Side-chain edits in a nanobody designed against an inorganic diphosphatase

The target was an inorganic diphosphatase from Acidobacteriaceae.

Target sequence: MKSLTDPTKLKPINKKDDLLQVIIETPAGSRNKFAYDPDQGIFALKKVLPAGMVFPYDFGFLPQTIAPDGDPLDVLLLMDEPAFPGCAVHARLIGVIEGEQLDGKKKIRNDRCRCCRSQSHVR

Starting nanobody, numbered sequentially along the chain: QVQLQESGGGLVQPGGSLRLSCAASGFTSSTQLLRWYRQAPGEEREFVAFILVVGGTTNYADSVKGRFTISRDNGKNTLYLQMNSLKPEDTAVYFCVADVNYGRLSWGQGTQVTVSS

Backbone model:
């Protein structure tokens, strides 16, 4: 039986062009939040946003990275068209969105999202 | 503009250790990811390691995992590569690289590391 590739173990740097390889979790325009479920090895629906709210961009993660909370680093992707959960996209890092996350009333300054631009000719 | 200056290269015997440094200016503005690459004579450049400027998440090429450690010193805006258990195949020019605005890479000039008896 062949083992399925864990998307969190994919290479984060493409050798040929030095671009980042980002794995999409939730596409732009989705009211559904999808995320990789490592226990099941699939992308699963985690929640549905309130009516009138959608993801404004594709969101994903950078493989082989571990943020302080134990999850891979979050990436926001600027794409011409939305992708789909599990899609690999080669992208350039163009910025960071600094956010403050609160746990209760305690301020946590954490940069949890990178802004990347997909390469329209990747693969 | 990000300016990158590597230092700490040299000649070392197999099994030895060496620490490379990269002084970076403009480090905290547009720079999000810092990398080490290396290039041996007659070969293409090879990714070695990266570290995120914020949060400090790291990644290593398989060929150096467990032997090399990438780190940063926020107080000095300095990137480091600690290289232990060096082998002749680690002989290369080592480059400090930064991901800058618009996804371009900014490269240092490189520092020579030679591992030989």
């Amino acid at each position: 039986m062949k083992s399925l590739t864990d998307p969190t173990k994919l290479k984060p740097i493409n050798k040929k062009d030095d671009l980042l390889q980002v794995i999409i979790e939730t596409p732009a325009g989705s009211r559904n939040k999808f995320a990789y479920d490592p226990d099941q090895g699939i992308f699963a629906l985690k929640k549905v946003l309130p009516a009138g709210m959608v993801f404004p961009y594709d969101f994903g993660f950078l493989p082989q990275t571990i943020a302080p909370d134990g999850d891979p680093l979050d990436v926001l992707l600027l794409m011409d068209e939305p992708a789909f959960p599990g899609c690999a996209v080669h992208a350039r890092l163009i910025g960071v969105i600094e956010g403050e996350q609160l746990d209760g009333k305690k301020k946590i300054r954490n940069d949890r999202c990178r802004c990347c631009r997909s390469q329209s000719h990747v693969r | 503009q990000v300016q990158l200056q590597e230092s700490g290269g040299g000649l070392v015997q197999p099994g030895g250790s060496l620490r490379l440094s990269c002084a970076a200016s403009g480090f905290t503005s547009s720079t999000q990811l810092l990398r080490w690459y290396r290039q041996a004579p007659g070969e293409e450049r090879e990714f070695v390691a990266f570290i995120l400027v914020v949060g400090g998440t790291t990644n290593y090429a398989d060929s150096v995992k467990g032997r090399f450690t990438i780190s940063r010193d926020n107080g000095k805006n300095t990137l480091y590569l600690q290289m232990n258990s060096l082998k002749p195949e680690d002989t290369a020019v080592y480059f400090c690289v930064a991901d800058v605005n618009y996804g371009r890479l900014s490269w240092g000039q490189g520092t020579q590391v030679t591992v030989s008896s």

All structures and outcomes reported here are a structural model's predictions, plausible but unverified by experiment.

The first trial, compared with the starting design as the reference, put lysine in place of the binder's Arg35 (CDR1) and alanine in place of Val100 (CDR3). The variant was a poorer predicted binder and could not be placed reliably. Arg35 had hydrogen-bonded to the backbone of target Asp18, whereas Val100 had no consistent contact. Lysine keeps the charge, but may have lacked the reach or geometry for that bond.

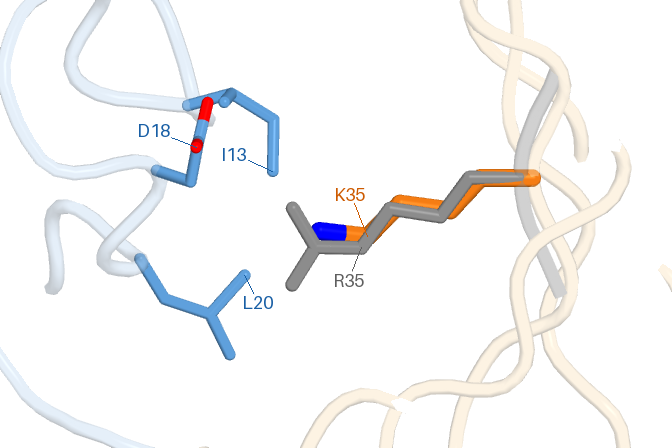
Lysine in place of Arg35, overlaid on the earlier pose near target Ile13, Asp18 and Leu20, with the old side chain gray, the new one orange and target residues blue. Throughout, dashed lines are the polar contacts of just the one model drawn; only those that persist from model to model count as bonds in the text.

The second trial introduced aspartate in place of Arg35, serine in place of Asp99 and arginine in place of Gly103. These edits were predicted to be severely damaging, and no dependable complex emerged. Asp35 would bring a negative charge toward target Asp18, while Arg103 might crowd target Arg92, which the glycine had grazed. Asp99 had made no stable contact.

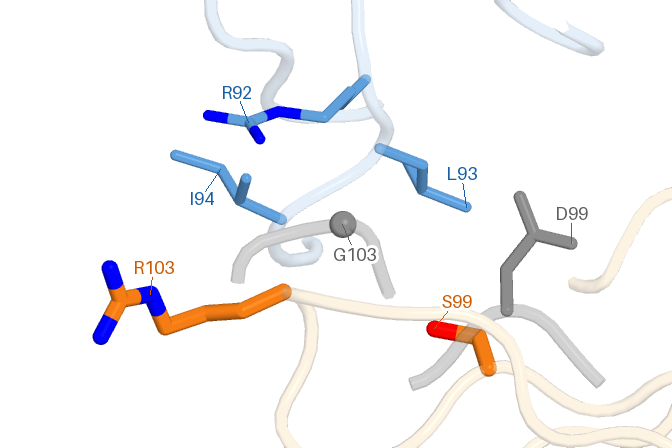
Arginine in place of Gly103 and serine in place of Asp99, overlaid on the earlier pose near target Arg92, Leu93 and Ile94.

The third trial combined glutamate in place of Gln32 with two CDR2 edits, proline in place of Thr57 and glutamate in place of Asn59. Predicted binding diminished sharply, and the pose became uncertain. The original residues had rested against target Leu93, Thr65 and Pro12, respectively, with Asn59 also hydrogen-bonding to target Gln64. Charges beside nonpolar groups, or proline's constraint on the backbone, could have been responsible.

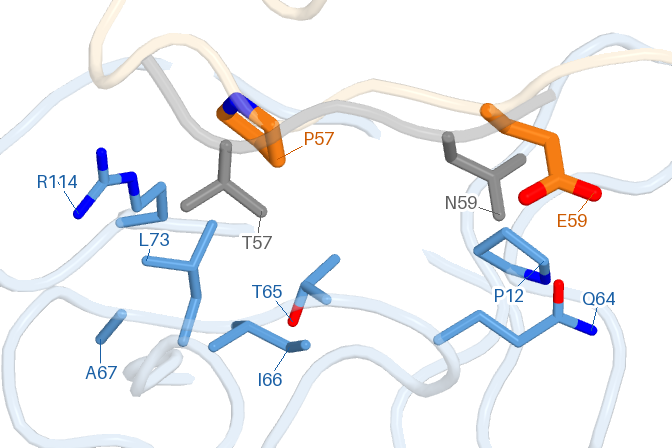
Glutamate in place of Asn59 and proline in place of Thr57, with target Pro12, Gln64 and Thr65.

With valine in place of Thr57, leucine in place of Tyr102 and phenylalanine in place of Leu105, the fourth trial was far inferior by the score. Thr57 had lain against target Thr65, while Tyr102 had only skimmed target Arg92 and Ile94, and Leu105 target Asp18. These contacts did not explain the result, and the variant gave no trustworthy pose.

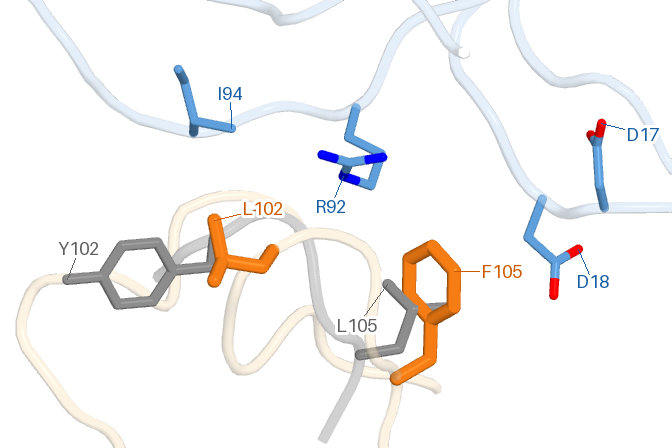
Leucine in place of Tyr102 and phenylalanine in place of Leu105, with target Asp17, Asp18, Arg92 and Ile94.

The fifth trial used phenylalanine in place of Val100 and lysine in place of Leu105. It produced a much poorer predicted binder with no settled position. Neither original residue had engaged the target closely, so the cause was unclear. Although lysine might seem to suit the nearby target Asp18, no benefit appeared in this pairing.

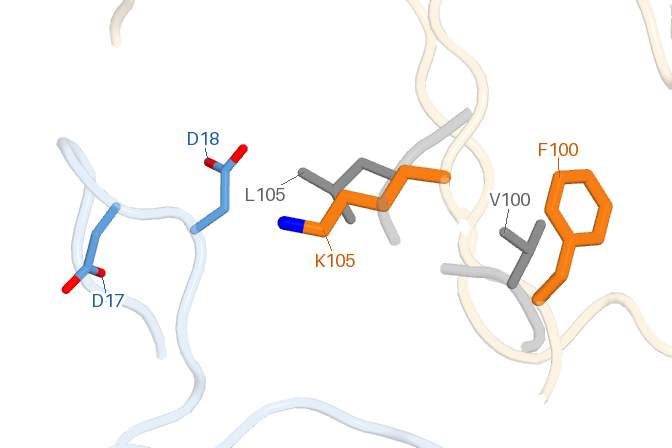
Lysine in place of Leu105 and phenylalanine in place of Val100, with target Asp17 and Asp18.

The sixth trial tested tyrosine in place of Arg35 alone. This was predicted to diminish binding greatly, and again the complex could not be modelled with confidence. A rigid, neutral ring was probably no substitute for a long, positive side chain bonding to the backbone of target Asp18.

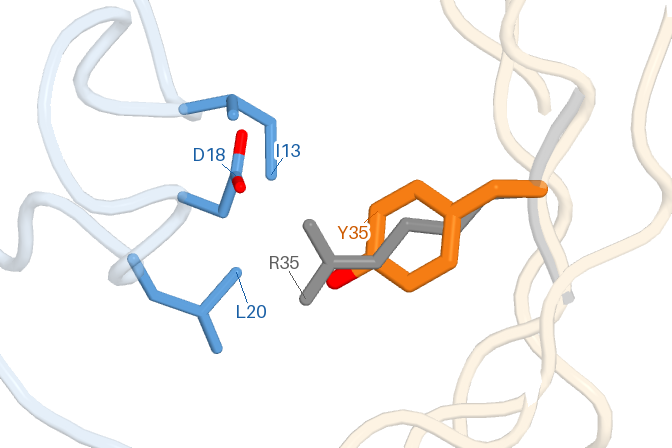
Tyrosine in place of Arg35, overlaid on the earlier pose near target Ile13, Asp18 and Leu20.

In the seventh trial, serine in place of Asn59 was predicted to boost binding greatly, and the variant became the reference. Asparagine had touched target Pro12 and hydrogen-bonded to Gln64, whereas serine bonded to the Gln64 backbone and lay against Thr65. The pose shifted, bringing binder Thr57 against target Ala67 and binder Leu105 against target Asp18, and joining the backbones of binder Thr58 and target Ile66 by a hydrogen bond. The shorter side chain probably let CDR2 settle closer to this target loop.

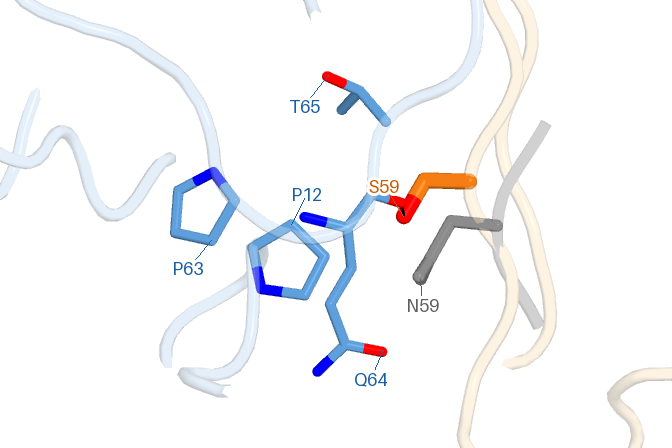
Serine in place of Asn59, with target Pro12, Pro63, Gln64 and Thr65.

The eighth trial introduced arginine in place of both Leu33 and Thr57, with alanine in place of Gly103. The set was predicted to be highly damaging and left the pose unresolved. Leu33 had brushed target Leu20 and Leu93, and Thr57 had sat against target Thr65, Ile66, Ala67 and Leu73. Long, charged side chains probably suited neither largely nonpolar site, though alanine near target Arg92 may also have contributed.

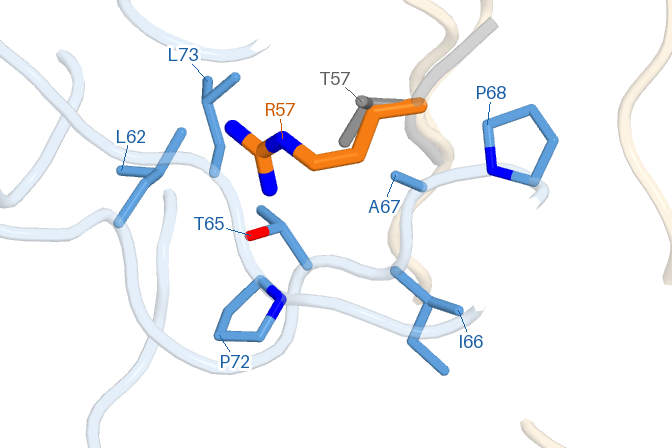
Arginine in place of Thr57, overlaid on the earlier pose near target Thr65, Ile66, Ala67 and Leu73.

Aspartate in place of Leu33 and proline in place of Gly55 made the ninth variant far inferior by the score, with no credible placement. Aspartate would put a charge beside target Leu20 and Leu93. Gly55 had only lightly met target Pro68 and Asp111, but proline could have distorted CDR2.

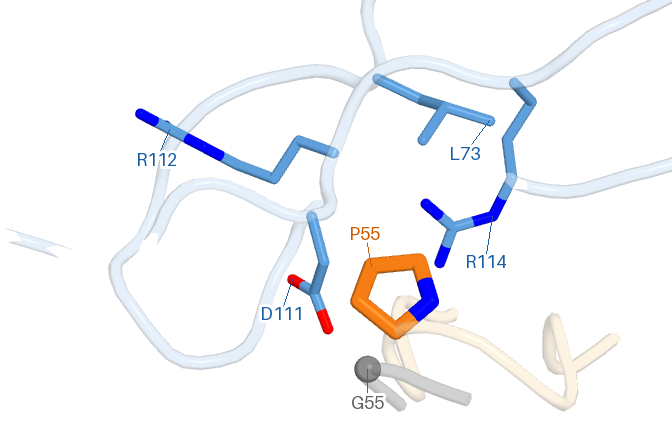
Proline in place of Gly55, overlaid on the earlier pose near target Leu73, Asp111, Arg112 and Arg114.

The tenth trial put tyrosine in place of Leu33, leucine in place of Gly56 and serine in place of Leu105. A much poorer predicted binder resulted, its orientation undetermined. The first two edits added bulk near target Leu20 and Leu93 and near target Ile66 and Pro68, respectively, perhaps more than would fit. The third shortened a side chain that had leaned on target Asp18.

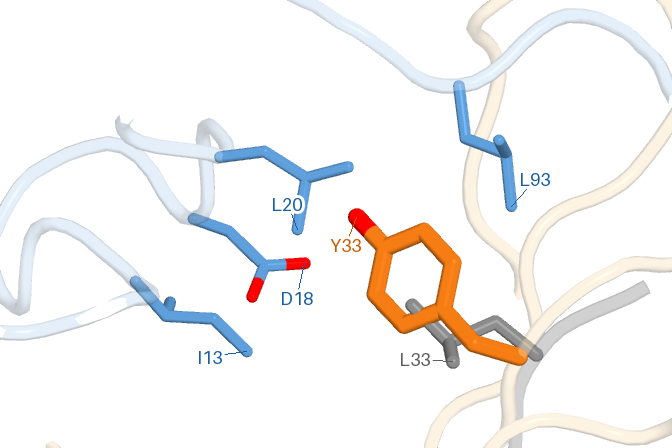
Tyrosine in place of Leu33, with target Ile13, Asp18, Leu20 and Leu93.

The eleventh trial brought isoleucine in place of Thr31, tyrosine in place of Gln32 and serine in place of Asn101. Together they were predicted to be advantageous, and all three entered the reference. Where glutamine had met only target Leu93, tyrosine covered the strand from Leu93 through Ile94 and Gly95 to Val96. Binder Leu52 gained contact with target Val96 and Cys113, and binder Val54 with target Glu98, while Leu105 left target Asp18. Positions 31 and 101 had no lasting contact before or after, but the gain could not be assigned to tyrosine alone.

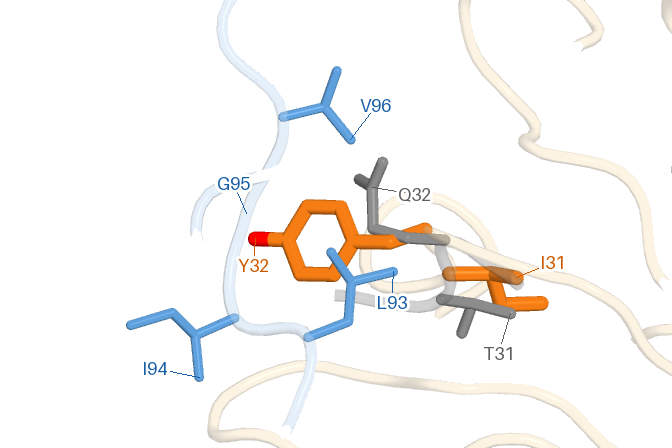
Tyrosine in place of Gln32 and isoleucine in place of Thr31, with target Leu93, Ile94, Gly95 and Val96.

In the twelfth trial, histidine in place of Asp99 was predicted to diminish binding. Aspartate had grazed target Leu93, and histidine also brushed Asp18 and Leu20. Binder Arg35 exchanged its bond to the target Asp18 backbone for a salt bridge and contact with that residue and target Ile13. Binder Tyr37 no longer pressed against Asp18, and binder Asp62 lost its salt bridge to target Lys11. Asp99 may therefore have helped to orient Arg35.

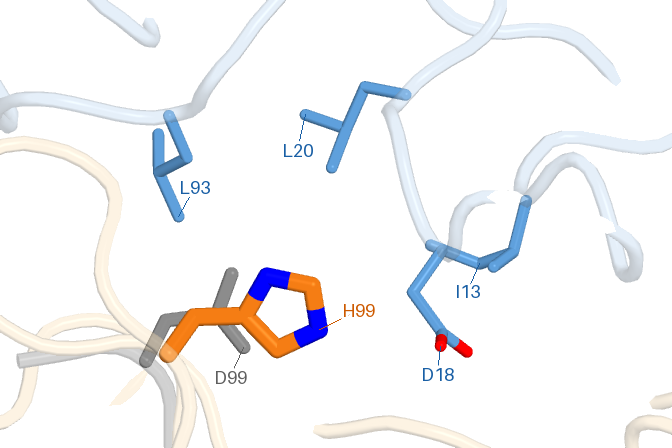
Histidine in place of Asp99, with target Ile13, Asp18, Leu20 and Leu93.

The thirteenth trial paired isoleucine in place of Thr57 with leucine in place of Val100. It proved superior by the score, and both edits were carried into the reference. Threonine had by then contacted target Ile66, Ala67 and Leu73, whereas isoleucine lay against Thr65, Ala67 and Leu73. Leu100, like valine, only skimmed target Leu93. A better nonpolar fit at position 57 was plausible but not isolated, and valine there had belonged to an unfavorable combination.

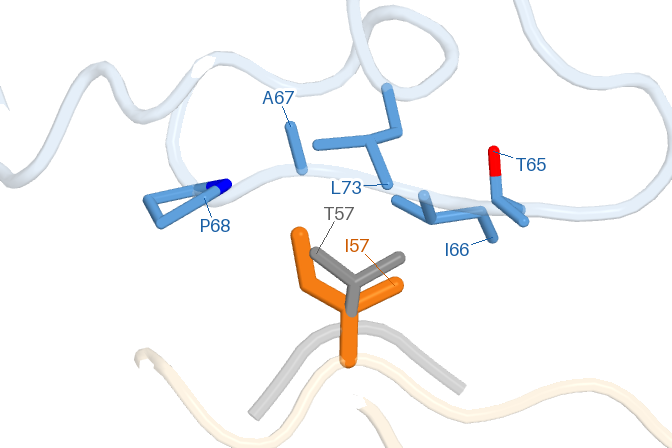
Isoleucine in place of Thr57, with target Thr65, Ile66, Ala67, Pro68 and Leu73.

The fourteenth trial placed glycine in place of Tyr32 and tyrosine in place of both Ser101 and Gly103. The model predicted severe damage to binding. Tyr101 took over the target strand from Leu93 to Val96, while Gly32 scarcely reached Leu93 and Tyr103 merely grazed target Arg92. Binder Leu33 lost target Leu93, and binder Leu52 lost target Cys113. Covering the same strand from CDR3 was evidently insufficient in this combination.

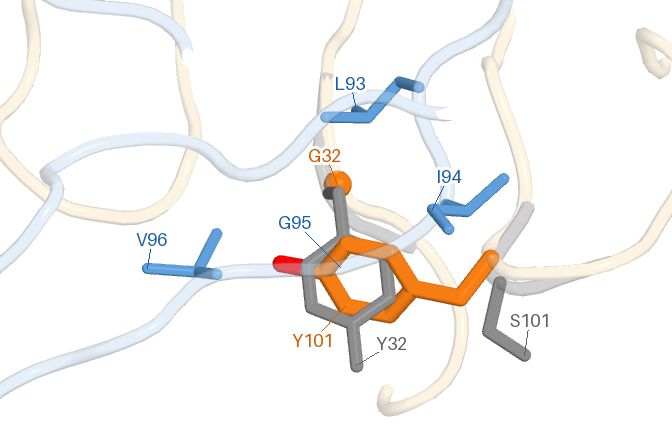
Glycine in place of Tyr32 and tyrosine in place of Ser101, with target Leu93, Ile94, Gly95 and Val96.

Asparagine in place of Gly103, the sole edit of the fifteenth trial, gave a far poorer predicted binder. Glycine had lightly touched target Arg92, Leu93 and Ile94, but asparagine brushed only Arg92. Binder Tyr32 lost target Val96, and binder Leu52 lost target Leu73. Glycine's small size or backbone freedom probably mattered, consistent with the large losses whenever it was replaced.

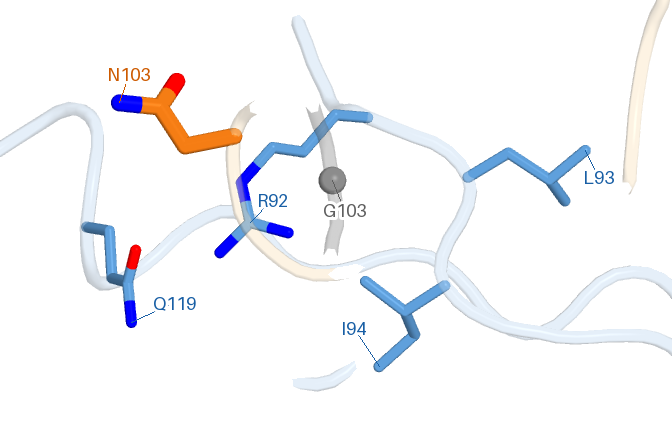
Asparagine in place of Gly103, with target Arg92, Leu93, Ile94 and Gln119.

In the sixteenth trial, asparagine in place of Tyr32 was predicted to be tolerated, with essentially no change, and the reference kept tyrosine. Asparagine retained contact with target Leu93 and Gly95 but not Ile94 or Val96. The ring's wider coverage thus appeared dispensable, which cautioned against crediting it with the earlier gain.

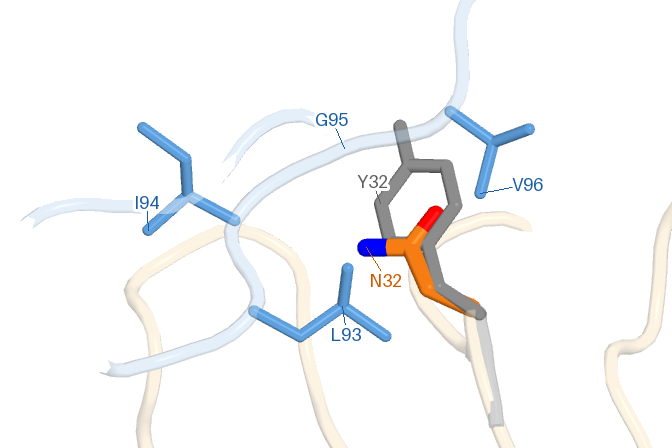
Asparagine in place of Tyr32, with target Leu93, Ile94, Gly95 and Val96.

The seventeenth trial combined isoleucine in place of Leu52 with phenylalanine in place of Ser59, and was far inferior by the score. Leucine had nestled against target Leu73 and Cys113, which isoleucine, branching nearer the backbone, hardly reached. Phe59 lay against target Pro12 and Gln64 without serine's hydrogen bond, and binder Phe50 lost target Leu62 and Thr65. The bulky ring may have held CDR2 away, although the two edits were not separated.

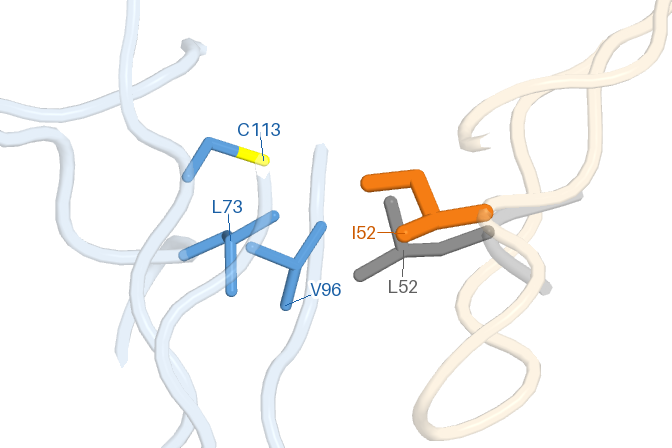
Isoleucine in place of Leu52, with target Leu73, Val96 and Cys113.

The best design overall came from the thirteenth trial and carried Ile31, Tyr32, Ile57, Ser59, Leu100 and Ser101 as its edits. It was a far better predicted binder than the starting nanobody, and its interface was modelled with confidence.

Final sequence: QVQLQESGGGLVQPGGSLRLSCAASGFTSSIYLLRWYRQAPGEEREFVAFILVVGGITSYADSVKGRFTISRDNGKNTLYLQMNSLKPEDTAVYFCVADLSYGRLSWGQGTQVTVSS

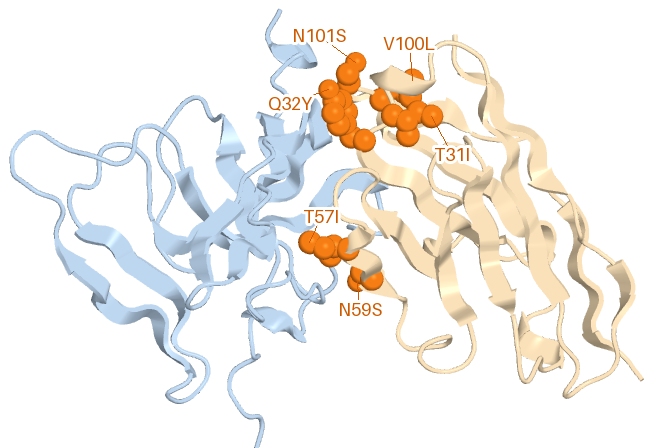
The final complex, with the target pale blue, the binder pale orange and the side chains that differ from the start as orange spheres.

The predictions favored an interface carried mainly by CDR2, CDR1 and the framework. The clearest preference was for small, polar serine at binder position 59, bonding to the backbone of target Gln64, which binder Lys65 also engaged. Around it they favored nonpolar side chains: Phe47 against target Ile13, Phe50 against target Pro12, Ile13, Leu62 and Thr65, Leu52 against target Leu73 and Cys113, and Ile57 against target Thr65, Ala67 and Leu73. Binder Val54 met target Val96 and Glu98. Target Asp18 was served by hydrogen bonds from binder Arg35 and Tyr37 and a salt bridge from Arg45, while target Leu93 was covered by Leu33 and by either tyrosine or asparagine at position 32. Phe47, Phe50, Val54 and these other framework residues were never varied, so only their modelled contacts supported them.

Single edits argued against replacing binder Arg35, Asp99 or Gly103, even though the latter two made little direct contact. Less certainly, because the edits came in groups, the predictions disfavored charge at positions 33 and 57, bulk at 33, 56 and 59, isoleucine at 52, and proline at 55 or 57.